Client: The target is nicotinate-nucleotide adenylyltransferase from Flavobacteriaceae.

Target sequence: MRTLLILGVTAFICSFTTAQQLYRAPSTVDLKLITVRPLNISYVHSVVDERMPEAVTKLENKAARYNITENPIYDGNFEAYEVIFSQNNGTIIATYDQHGKIIQTSERFKNITLPAFIRNKIHSENPGWTIHSDLYLVSYFGNKEVKKVCKIQIRKDGMRKNLKIEI

Starting minibinder: MEIKEKELELDSGKKYTAKYVITEDDDGEQVLNIAFVYKGRAVFVIVPPSDDKPDFGSNEEELEADVIEVMNLAIDDLNQ

Consultant: Every structure and binding outcome here is computed, not measured.

Client: The first trial changes binder Val21 to Phe in strand 2, with Glu62 to Asp and Val70 to Met in the helix. How does it fare?

Consultant: It ranks far lower, so the starting design remains the current lead. Position 21 trades target Ile73 for Pro72, while 62 and 70 lose target Arg2 and Leu4. The binder shifts, and its Asn33 loses a hydrogen bond to target Asn71. No single mutation can be blamed.

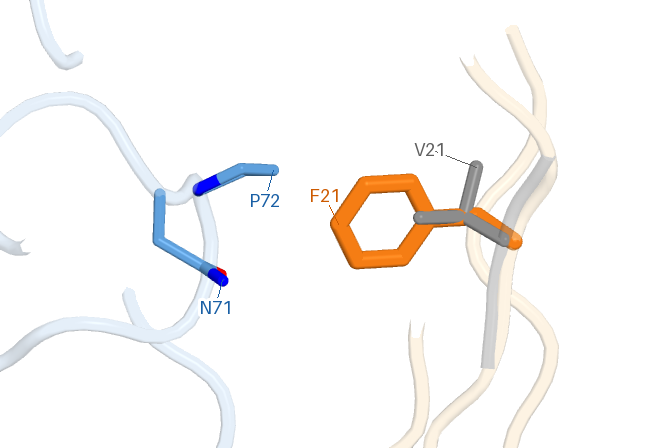
Val21 to Phe near target Asn71 and Pro72, with the old binder overlaid on the new pose, the old side chain gray, the new orange and target residues blue. Here and below, any dashes link polar atoms that lie close in one sampled model; a bond that most other predictions lack is treated as absent in the text.

Client: What about Arg41 to Asn in strand 4, with Asn79 to His in the helix?

Consultant: The pair is predicted to be very damaging. Arg41 forms a salt bridge with target Glu82, which the shorter, neutral Asn only grazes as the binder moves. Position 79 stays off the target, so the lost charge is the likelier cause.

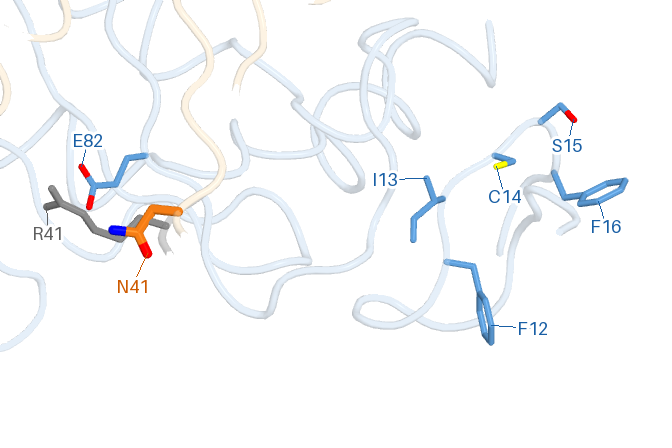
Arg41 to Asn, with target Glu82 and Phe12 through Phe16.

Client: And Lys39 to Glu, in a loop?

Consultant: It is predicted to be tolerated, without gain, and is not kept. The binder repositions, but neither side chain engages the target, which may explain why reversing the charge matters little.

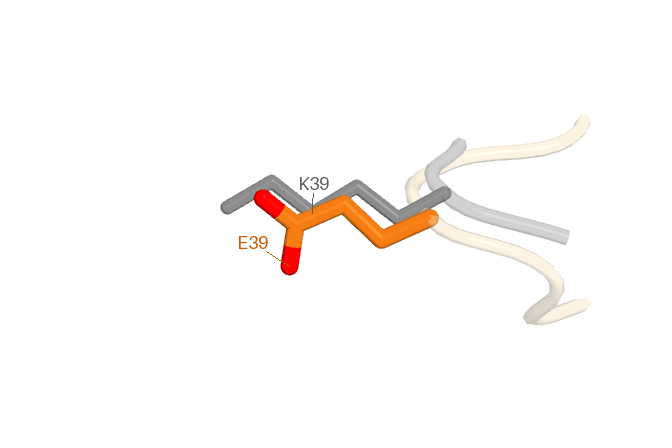
Lys39 to Glu, with no target residue close enough to draw.

Client: What does Asn33 to His do in strand 3?

Consultant: The calculation disfavors it. Asn33 hydrogen-bonds to target Asn71, whereas His finds no lasting partner. The binder moves and sheds contacts with target Ile68, Pro72 and Ile73, suggesting that the small amide helps seat this region.

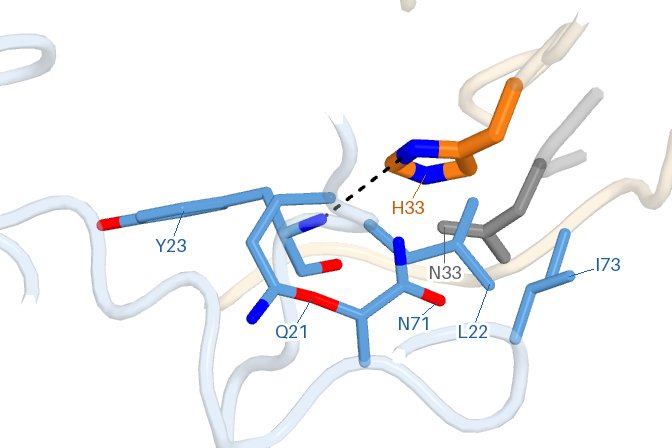
Asn33 to His, with target Asn71, Ile73 and Gln21 through Tyr23.

Client: How does Val47 to Ala in strand 4 compare?

Consultant: It ranks far higher and becomes the current lead. Val47 only brushes target Leu4, and Ala makes no contact, but binder Asp51 gains hydrogen bonds to target Asn88. The smaller side chain may let the following loop settle, an indirect effect.

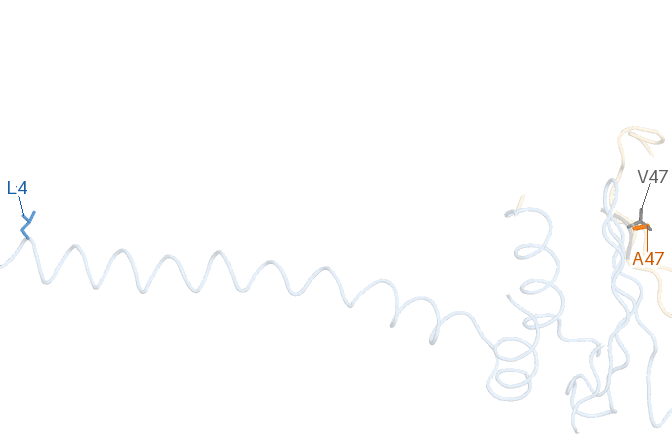
Val47 to Ala, with target Leu4.

Client: And Leu78 to Ile, in the helix?

Consultant: That is computed to be unfavorable. Leu rests against target Ile84 and Ile93, while Ile reaches only Ile84, and binder Asp51 fits less closely against target Asn88. Both side chains are hydrophobic, so branching probably matters.

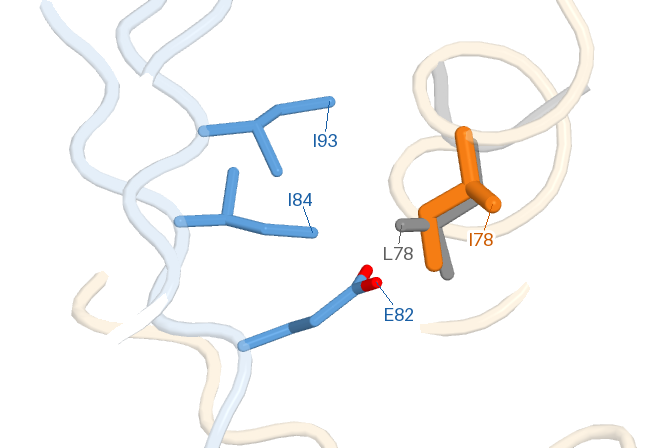
Leu78 to Ile, with target Glu82, Ile84 and Ile93.

Client: What comes of Arg41 to Lys with Pro48 to Tyr, both in strand 4?

Consultant: They are predicted to stabilize the complex, and both enter the current lead. Lys keeps the salt bridge to target Glu82. Pro48 merely skims target Ser86; Tyr, which has a backbone NH, hydrogen-bonds to that residue's backbone and lays its ring against target Leu59, Lys62 and Gln87. In the adjusted pose, binder Asp25 and Asp27 pair with target Lys62, and binder Glu29 with target Lys58. Tyr plausibly drives the gain, though it is not tested alone.

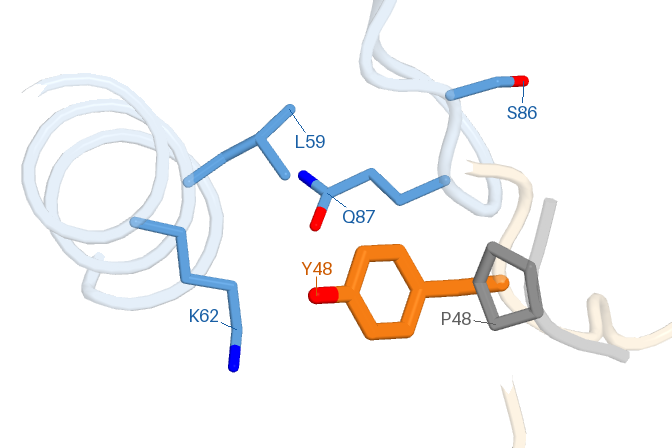
Pro48 to Tyr, with target Leu59, Lys62, Ser86 and Gln87.

Client: What about Lys19 to Leu in strand 2, with Glu29 to Gly in strand 3?

Consultant: The design ranks lower. Leu sits more firmly against target Ile73 than Lys does, but Gly gives up Glu29's salt bridges to target Lys58 and Lys62. Binder Asp27 also loses target Lys62. The missing charge pairs probably outweigh the hydrophobic gain.

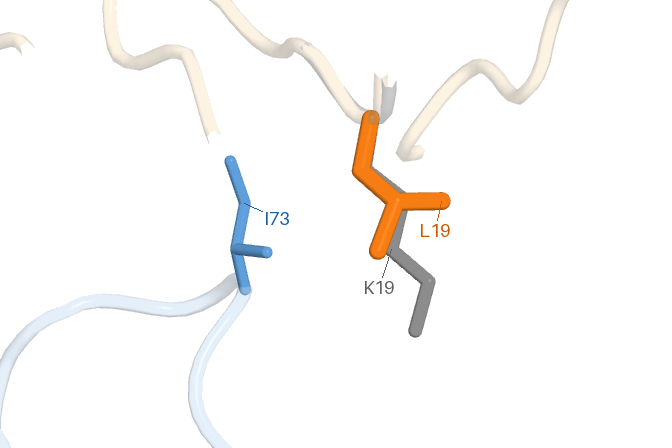
Lys19 to Leu beside target Ile73, with the old binder overlaid on the new pose.

Client: And Ala42 to His in strand 4, with Asp77 to Gln in the helix?

Consultant: The predicted effect is neutral, so the current lead stands. His keeps contact with target Phe78 but loses Ala's backbone bond to target Glu82. Gln leans on target Thr91, which Asp only skirts. Gains and losses may cancel.

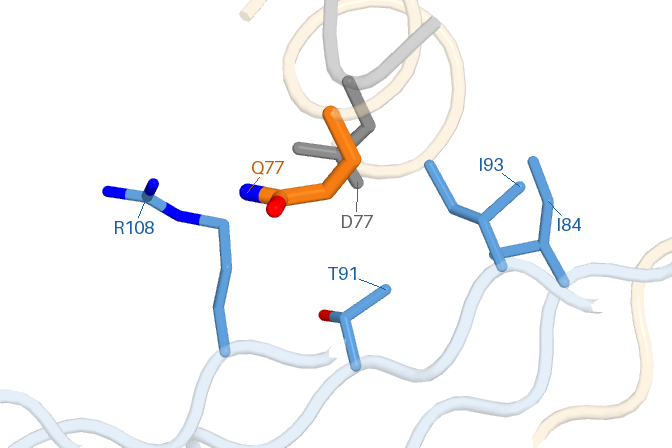
Asp77 to Gln, with target Ile84, Thr91, Ile93 and Arg108.

Client: How does Tyr48 to Asp fare with the loop mutation Pro54 to Val?

Consultant: The calculation disfavors the pair. Asp retains the backbone bond to target Ser86 but none of the ring's contacts, and Val adds only glancing ones. The binder shifts, separating its Asp27 and Glu29 from target Lys62. Backbone pairing alone seems insufficient at 48.

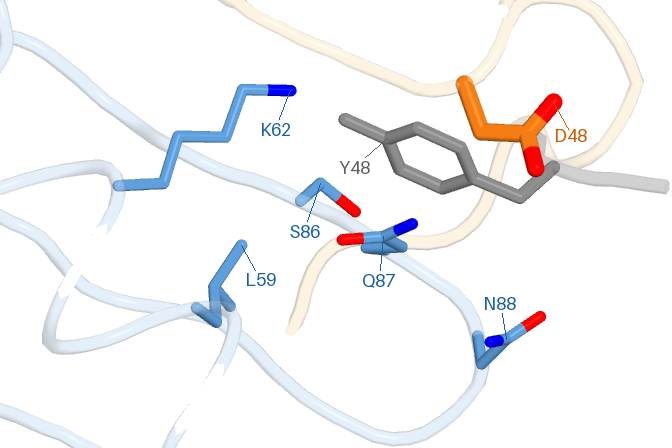
Tyr48 to Asp, with target Leu59, Lys62, Ser86, Gln87 and Asn88.

Client: What about Thr17 to Lys in strand 2, Ala42 to Arg, and Lys53 to Arg in a loop?

Consultant: They rank about level with the current lead and are not kept. Arg42 still meets target Phe78, exchanging the backbone bond to target Glu82 for a salt bridge with target Asp75. Positions 17 and 53 stay clear of the interface.

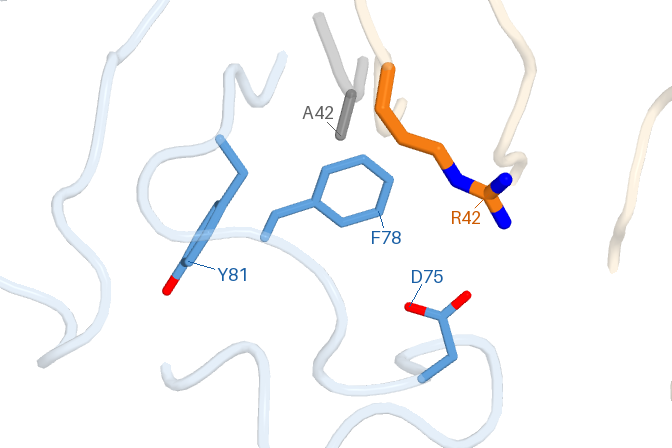
Ala42 to Arg, with target Asp75, Phe78 and Tyr81.

Client: And Asp27 to Ile in a loop, with Val43 to Ala in strand 4?

Consultant: They are predicted to destabilize the complex. Ile cannot replace Asp's salt bridge to target Lys62, and binder Glu29 loses target Lys58. Position 43 has only faint contacts either way, so the acid probably matters more.

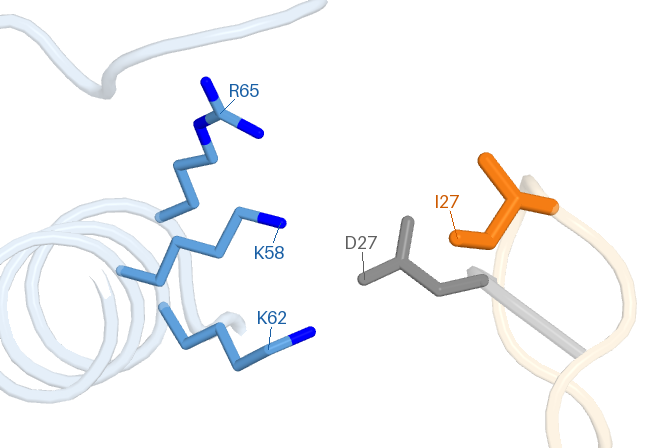
Asp27 to Ile, with target Lys58, Lys62 and Arg65.

Client: What happens with Asn33 to Lys, Ala42 to Asn and, in the helix, Ala74 to Phe?

Consultant: The combination is computed to be strongly unfavorable. Lys33 loses the hydrogen bond to target Asn71, as His does. Asn42 leaves target Phe78 and Glu82 for Ile73, while Phe74 presses on target Ile84. The binder shifts, pulling its Phe44 off target Ile68 and Tyr74. Any of these mutations could contribute.

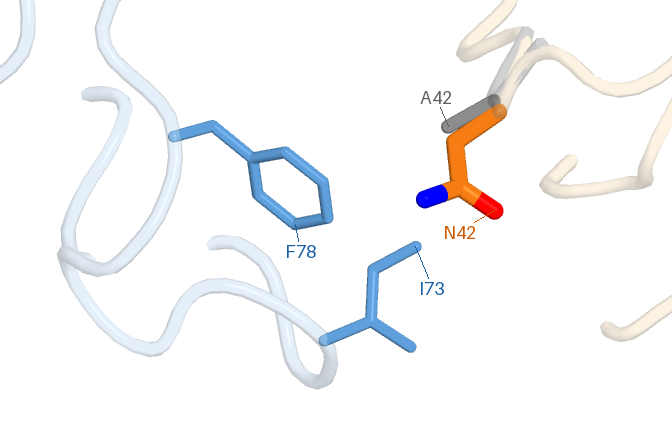
Ala42 to Asn near target Ile73 and Phe78, with the old binder overlaid on the new pose.

Client: And Glu29 to Ala with Ala74 to Pro?

Consultant: That ranks far lower. Ala29 forfeits the salt bridges to target Lys58 and Lys62. Pro74 meets target Ile84 more closely than Ala does, but binder Leu78 loses that contact. Proline may distort the helix, compounding the lost charge.

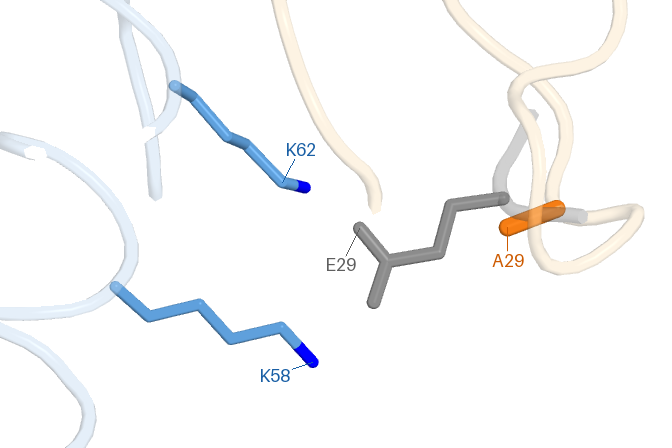
Glu29 to Ala, with target Lys58 and Lys62.

Client: What about Glu29 to Asp, with Phe44 to Tyr and Tyr48 to Phe in strand 4?

Consultant: The set is predicted to be damaging. Asp29 preserves the salt bridges, and Phe48 trades target Gln87 for Phe85. Tyr44 gains a hydrogen bond to target Asp75 but loses target Ile73, Tyr81, Val83 and the backbone bond to Glu82. Its hydroxyl may draw the ring from a hydrophobic seat, though that mutation is not isolated.

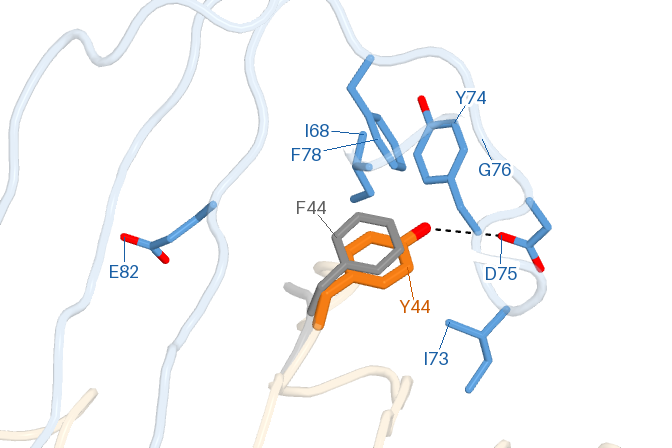
Phe44 to Tyr, with target Ile68, Ile73, Tyr74, Asp75 and Phe78.

Client: How about Ala18 to Val in strand 2, Ala42 to Pro and Val70 to Leu?

Consultant: They are predicted to be advantageous, and all join the current lead. Position 18 stays off the target, Leu70 newly brushes target Ser86, and Pro42 keeps target Phe78 without the backbone bond to Glu82. Binder Pro49 and Ser50 gain hydrogen bonds to target Gln87 and Asn88. Those also appear in a lower-ranked trial, so the contacts do not fully explain the gain.

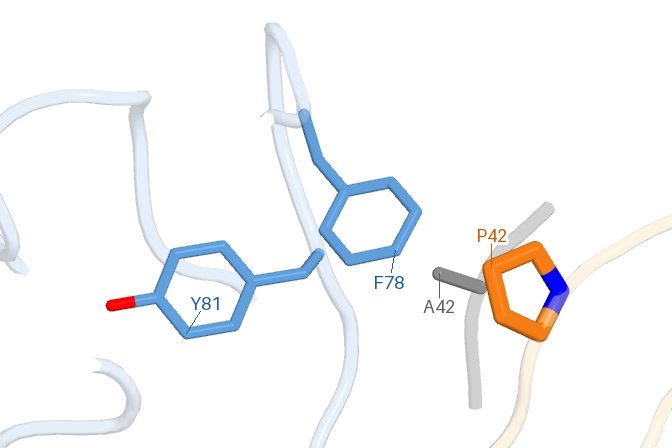
Ala42 to Pro, with target Phe78 and Tyr81.

Client: And Asp77 to Ser?

Consultant: It is predicted to make little difference and is not kept. Asp's hydrogen bond to target Thr91 gives way to a contact with target Ile93, while binder Leu73 meets Thr91, perhaps compensating.

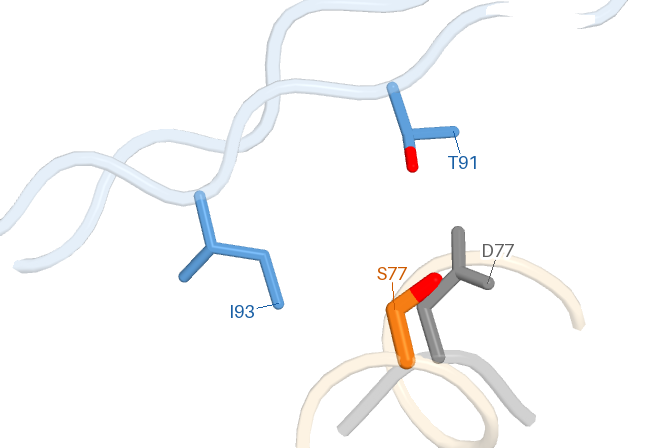
Asp77 to Ser, with target Thr91 and Ile93.

Client: Which design comes out best?

Consultant: The current lead, which ranks far higher than the start and has a confidently predicted interface. It carries Ala18 to Val, Arg41 to Lys, Ala42 to Pro, Val47 to Ala, Pro48 to Tyr and Val70 to Leu.

Final sequence: MEIKEKELELDSGKKYTVKYVITEDDDGEQVLNIAFVYKGKPVFVIAYPSDDKPDFGSNEEELEADVIELMNLAIDDLNQ

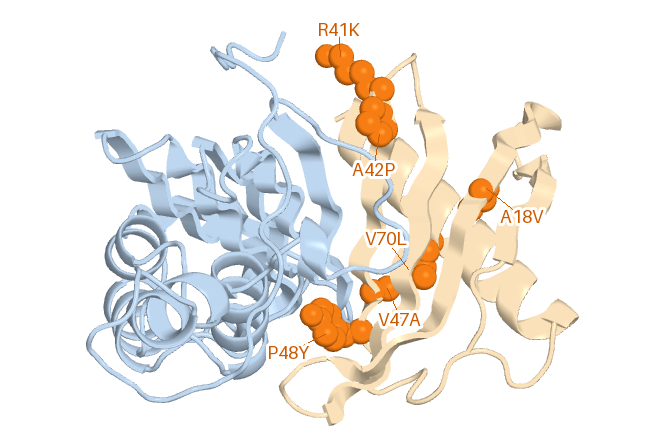
The final complex, with the target pale blue, the binder pale orange and side chains that differ from the start as orange spheres.

Client: What does this target want from a binder?

Consultant: The predictions favor a strand that pairs with the target's backbone at Ile84 and Ser86. Its hydrophobic face comes from binder Phe44, Ile46 (never varied) and an aromatic ring at 48, with Tyr in the best design. Small Ala suits 47, and the following loop hydrogen-bonds to target Gln87 and Asn88.

Around that strand, they favor acids at binder 25, 27 and 29 facing target Lys58, Lys62 and Arg65, Asn33 against target Asn71, and Leu78 spanning target Ile84 and Ile93. A positive charge at 41 also seems useful, although its salt bridge is absent from the final model. Binder positions 39, 42 and 77 accept some variety.

They disfavor His at 33 and Ile at 78. With less certainty, because the mutations come in groups, they argue against removing the acids at 27 and 29, Lys at 33, Tyr at 44, losing the ring at 48, and Phe or Pro at 74.